The binder covered a largely nonpolar surface on the HigA family addiction module antitoxin of Piscirickettsia salmonis, formed by the target's N-terminal tail, the helix after it and a later loop and helix.

Target sequence: MSRMHNPPHPGLLLAEMCDGIKEEQGLSRNAIAKHLKVTPGALSNVINGKASVTATMAIKLSKAFSVSAETWLRMQEAFDLWQAEKACKREKIEPLFKPSV

The starting design was an 87-residue minibinder: MLKFLLKFYLKHLKVFKNKTYEEIQKQMGDGFMSKEDREEILKIAEKLEEIEKSGNYSEEKVEKVLDELEEFYVYIFTFYLNILQKQ

Computed backbone of the complex, before any changes:
């Protein structure tokens, strides 16, 4: 699968899921953070795109939601690669080759 | 929780389903997805709609279809967000 154009931060999916849980069960984001065993600040930072989904967070999310840890990490990877590719677009890096010794 | 997940993903899929391949390319740009990927996503959407319509929910059945959808989550969600708002 080709690299996606301008993929969203995975925190936007997390925000949508949290909103859906609030509508269905009445749980606040703070209650969801407690269920995940993370601080409300940690949850908020991921939702707002200020923090990455780490492997630890991906495991916790996978236990609470029906989205595998691997999928959370693939979404984060896609976002990070897009941002890095934009930032490095003008950098000219040639392939390396081993010098003769 | 199964009904929530079904409704959650069907919400995103319905927005996607209402657009032709050409409209998706216009919205997202060339190379966003292949025609074949769009057709596969639509087949998965039909499976989820059949589960909802039948009322024959099971964790195994829903999880199997969601596993098929996992490959495409980023595309479906990205498209949904672009329809509602720019990132």

Its first helix lay against target Leu13 to Glu24, while its fourth ran from target Ser68 past Met75 to Met4 and Pro8. All structures and binding effects here were computed, not measured. Each round edited the running best, and edits were carried forward only where stated.

## Round 1

Met1→Pro, Glu71→Asp and Thr78→Leu were tried together. Binder Met1 had no steady contact, Glu71 grazed target Met1, and Thr78, in helix 4, rested on target Met4 and Pro8. The edits were expected to leave affinity intact. Leu78 also reached target Met75, but the pose shifted and binder Val74 and Tyr75 left target Met4, perhaps cancelling any gain.

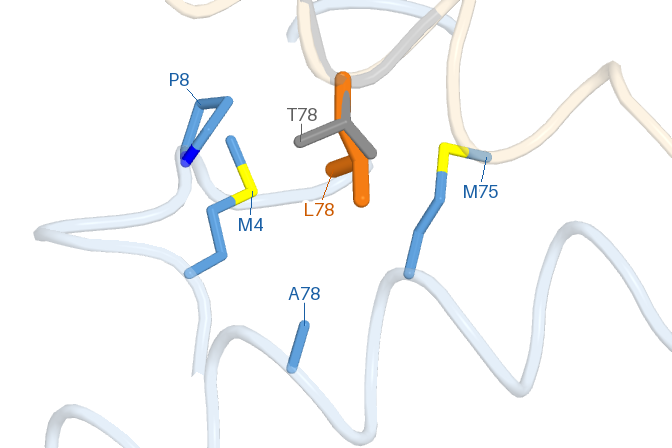
Thr78→Leu near target Met4, Pro8 and Met75, with the old binder laid onto the new pose (old side chain gray, new orange, target blue). These views use one predicted model apiece and draw its polar contacts as dashes; the discussion ignores those that don't recur across predictions.

## Round 2

Thr78→Ser removed a methyl group beside target Met4 and Pro8. With it, the binder was predicted to bind far more strongly, and the edit was kept. Ser78 held both contacts, while Met28 in binder helix 2 gained packing against target Met4 and a backbone hydrogen bond with His5. The smaller side chain may have let the tail settle against the binder.

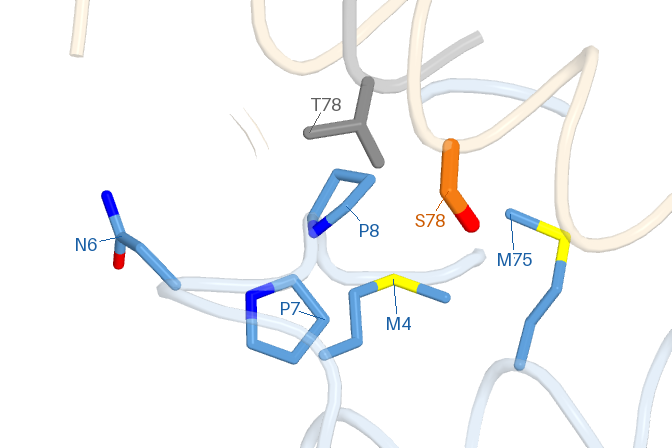
Thr78→Ser beside target Met4, Pro8 and Met75.

## Round 3

Leu84→Lys changed a helix 4 residue with no steady target contact. Scoring suggested unchanged binding. Lys84 formed a salt bridge with target Glu16, but exposed charge pairs often barely repay the water they displace.

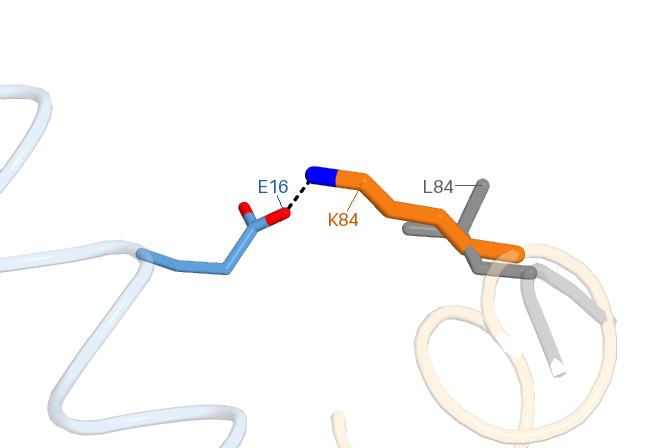
Leu84→Lys beside target Glu16.

## Round 4

Leu84→Lys returned with Gln27→Lys and Met28→Lys. Binder Gln27 had brushed target His5, and Met28 had held Met4 and His5. The variant was expected to bind far less tightly than the running best. The pose moved, and Lys28 hydrogen-bonded to the target His5 backbone but no longer packed against Met4. Since Leu84→Lys alone was neutral, the helix 2 edits were the likelier cause.

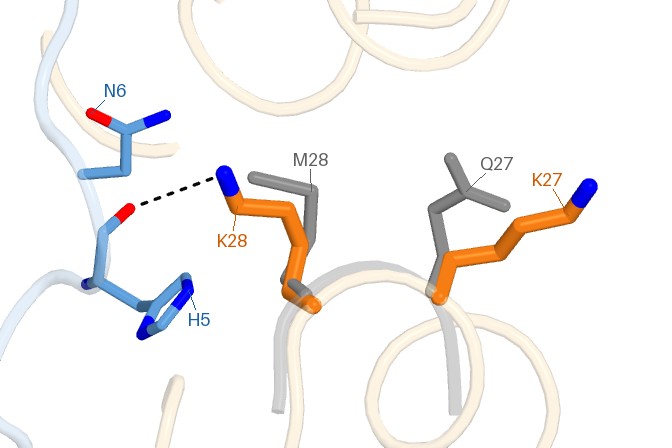
Met28→Lys and Gln27→Lys near target His5 and Asn6, with the old binder laid onto the new pose.

## Round 5

Phe77→Gly, Tyr80→Trp and Gln85→His all fell in helix 4. Phe77 had sat on target Leu13, Val67 and Met75, Tyr80 had grazed Glu16, and Gln85 had met Pro8 and Leu12. The edits were expected to lower affinity sharply. No reliable pose emerged. Glycine would empty a nonpolar contact and loosen the helix, though its effect was not isolated.

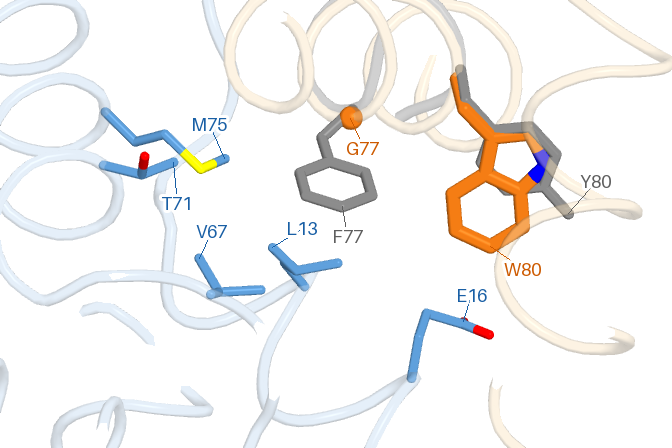
Phe77→Gly and Tyr80→Trp near target Leu13, Glu16, Val67 and Met75.

## Round 6

Phe4→Met, Gln27→Ile and Leu81→Val altered residues touching, respectively, target Gly20 and Glu24, His5 (lightly), and Pro8, Leu12 and Leu13. Bearing them, the binder was predicted to bind much less strongly. The shorter Val81 missed target Leu13, binder Met4 traded target Gly20 for Ile21, and binder Met28 lost the tail. Any of these could have contributed.

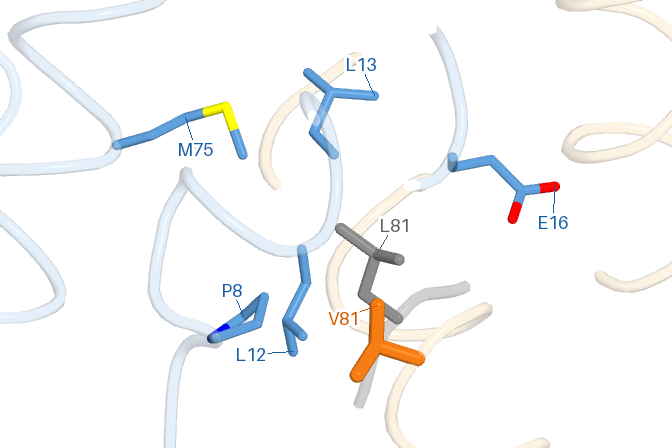
Leu81→Val among target Pro8, Leu12 and Leu13.

## Round 7

Tyr73→Arg, Ser78→Asn and Gln85→Glu came next. Tyr73 had leaned on target Thr71, Ser78 on Met4 and Pro8, and Gln85 on Pro8 and Leu12. Scoring suggested far poorer binding. Most of that packing survived, but Glu85 left target Pro8 and binder Asn82 lost its hydrogen bond to the target His5 backbone. Binder Glu70 also came near target Glu70, a probable repulsion.

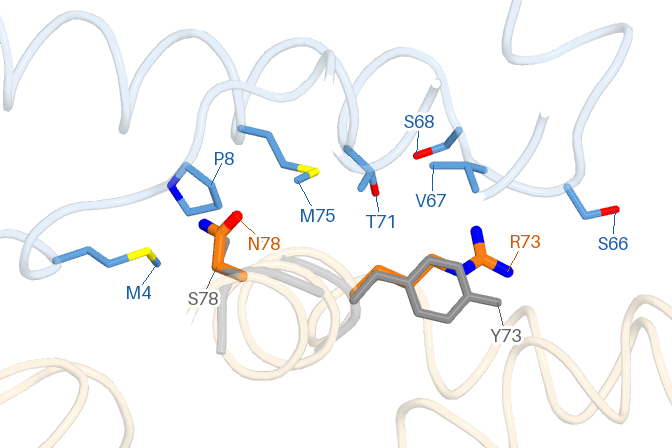
Ser78→Asn and Tyr73→Arg near target Met4, Pro8, Ser66 and Thr71.

## Round 8

Phe16→Ile changed a helix 1 residue without steady target contact, and Glu71→Gln one that grazed target Arg74. The variant was expected to bind more tightly than the running best, and both edits were kept. Neither new residue touched the target steadily, so the contacts did not explain the gain.

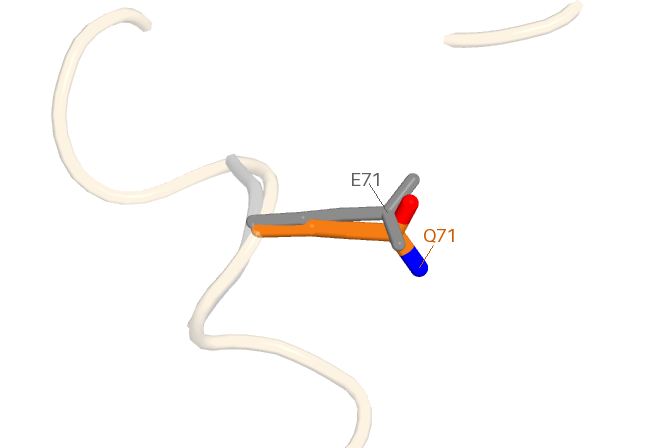
Glu71→Gln, with no target residue close enough to draw.

## Round 9

Met1→Ser, Tyr73→Lys and Lys86→Gln were combined. Binder Met1 had brushed target Gln25, Tyr73 had rested on target Thr71, and Lys86 had no steady partner. The edits were expected to raise affinity, and all were kept. Ser1 hydrogen-bonded to target Glu24, and Lys73 and binder Glu70 to the backbones of target Ser66 and Ser68, respectively. These polar links may have helped, though no edit could be credited alone.

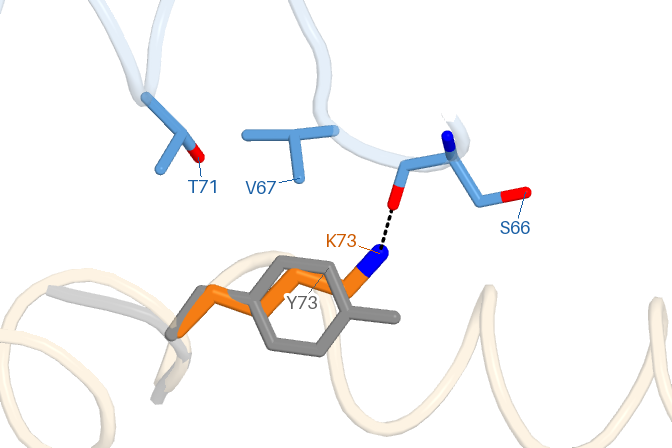
Tyr73→Lys beside target Ser66, Val67 and Thr71.

## Round 10

Asn82→Thr replaced a helix 4 residue hydrogen-bonded to the backbone of target His5 and Asn6. The modelled binder bound with unchanged strength. Thr82 only skimmed target Pro8, so those bonds appeared dispensable.

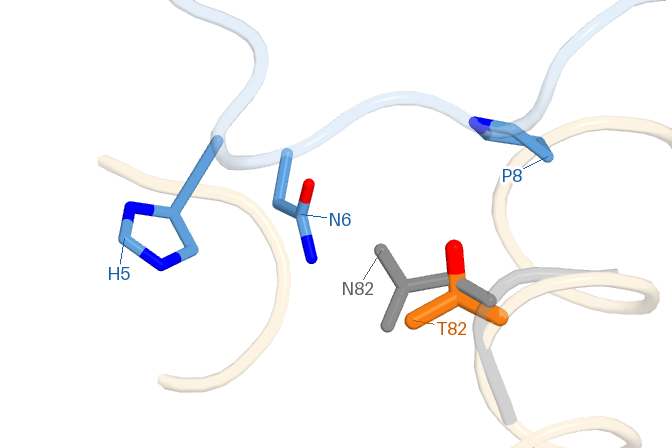
Asn82→Thr near target His5, Asn6 and Pro8.

## Round 11

Lys73→Asn shortened the side chain bonded to the target Ser66 backbone. Scoring suggested unchanged binding. Asn73 lay against target Thr71 instead, implying that the lysine's bond was not essential.

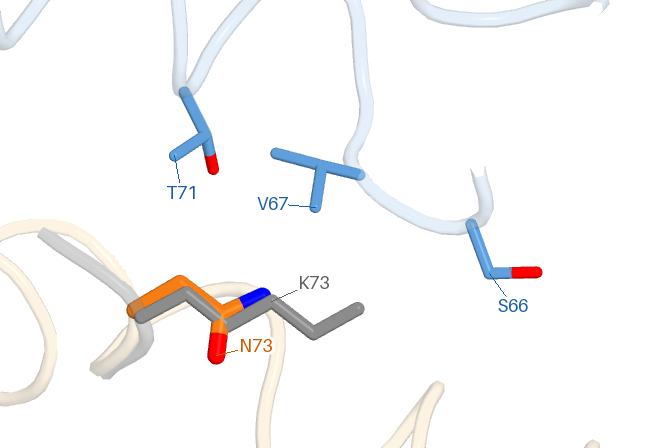
Lys73→Asn beside target Ser66, Val67 and Thr71.

## Round 12

Leu81→Gln put an amide where leucine had covered target Pro8, Leu12 and Leu13. The variant was expected to bind less tightly than the running best. Gln81 gained a hydrogen bond to target Glu16 but lost Leu13. As with valine earlier, this patch probably needed fuller nonpolar cover.

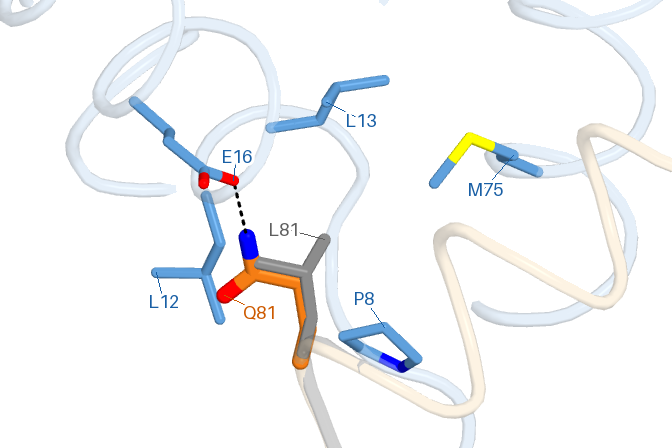
Leu81→Gln among target Pro8, Leu12, Leu13 and Glu16.

## Round 13

Phe32→Ser, at a loop residue touching target Met4, accompanied Lys73→Asn, at the contact with target Ser66. The pair was expected to leave affinity intact. Asn73 again met target Thr71. Ser32 made no steady contact, but binder Tyr75 moved onto target Met4, possibly compensating.

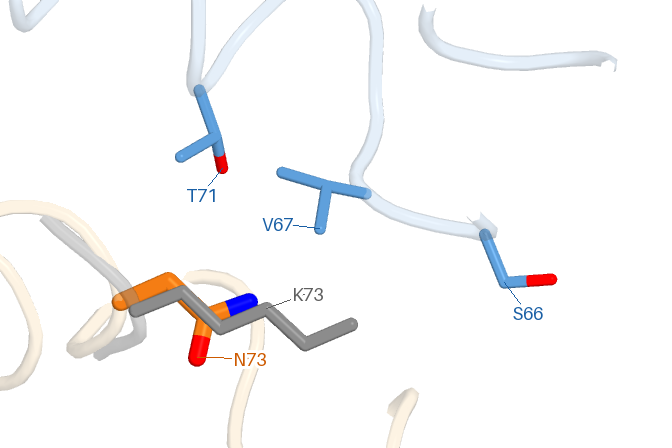
Lys73→Asn near target Ser66, Val67 and Thr71.

## Round 14

Phe4→Met, Tyr75→Met and Gln85→Glu changed residues lying, respectively, on target Gly20 and Glu24, on Met1, and on Leu12. With these edits, the binder was predicted to bind less strongly. Binder Met4 and Glu85 retained their partners, but binder Met75 had none, and hydrogen bonds to the backbone of target Ser66 and Ser68 disappeared. No single cause stood out.

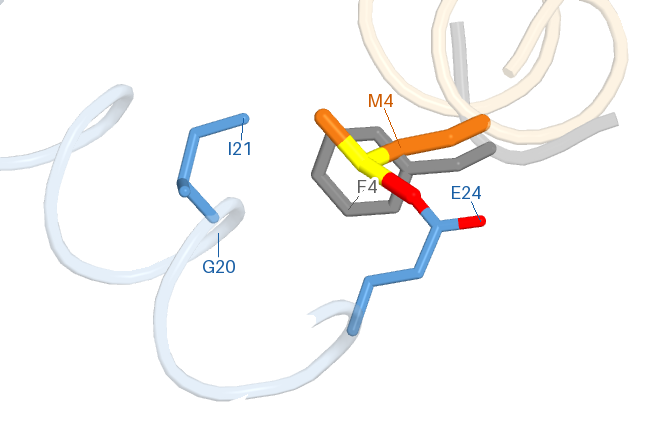
Phe4→Met beside target Gly20, Ile21 and Glu24.

## Round 15

Ser78→Trp and Tyr80→Lys replaced the serine on target Met4 and Pro8 and the tyrosine skimming Glu16. Scoring suggested far poorer binding. Trp78 additionally reached target Met75 and Ala78, and Lys80 paired with Glu16. However, binder Lys11 lost its own salt bridge to target Glu16, and binder Met28 its backbone bond to target His5. The large ring may have pushed the tail aside.

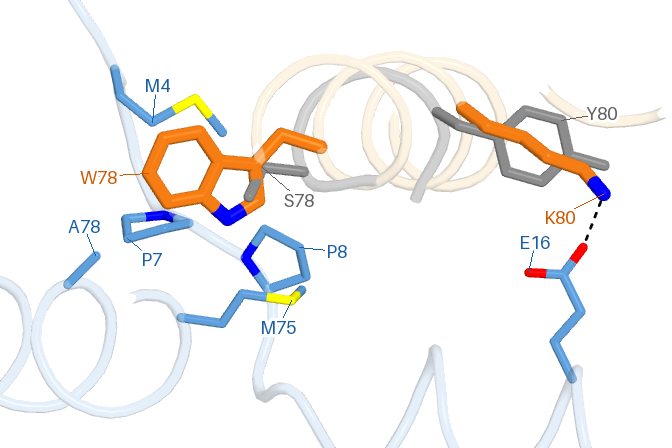
Ser78→Trp and Tyr80→Lys near target Met4, Pro8, Glu16 and Met75.

## Round 16

Phe8→Glu, Leu81→Arg and Gln85→Ile were tried together. Phe8, in helix 1, had covered target Glu16 and Met17, Leu81 had covered Pro8, Leu12 and Leu13, and Gln85 had touched Leu12. The variant was expected to bind far less tightly than the running best. It could not be placed with confidence, plausibly because charges had replaced nonpolar contacts, one of them beside the acidic target Glu16.

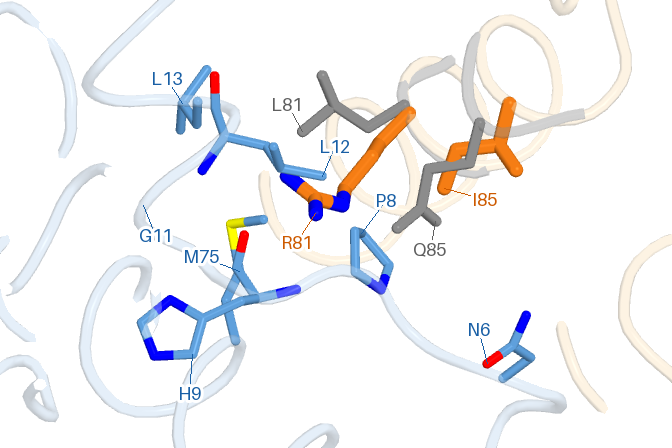
Leu81→Arg and Gln85→Ile near target Pro8, Leu12 and Leu13, with the variant laid onto the earlier design's pose.

## The final design

The best design came from round 9 and carried Met1→Ser, Phe16→Ile, Glu71→Gln, Tyr73→Lys, Thr78→Ser and Lys86→Gln. It had a confidently modelled interface and was predicted to bind far better than the start.

Final sequence: SLKFLLKFYLKHLKVIKNKTYEEIQKQMGDGFMSKEDREEILKIAEKLEEIEKSGNYSEEKVEKVLDELEQFKVYIFSFYLNILQQQ

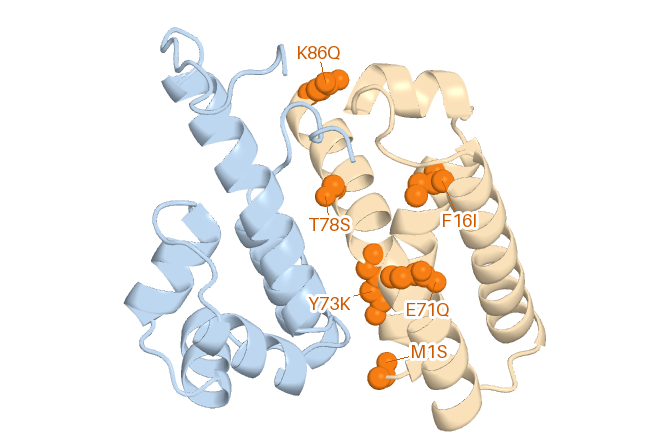
The final complex, with the target pale blue, the binder pale orange and side chains that differ from the start as orange spheres.

The predictions favored nonpolar side chains over the target's nonpolar center, most clearly binder Leu81 on target Pro8, Leu12 and Leu13. Binder Phe4, Phe8 and Phe77 also seemed worth keeping, though they were changed only alongside other edits. At the target's tail, the predictions favored a small serine at binder position 78, with binder Met28 holding target Met4 and His5. Polar binder residues suited the rim, with Ser1 at target Glu24, Lys11 at Glu16, Glu70 at Ser68, and lysine or asparagine at position 73. They argued against polar or charged replacements in the nonpolar center, probably against tryptophan at position 78, and against giving up packing for extra bonds to target Glu16.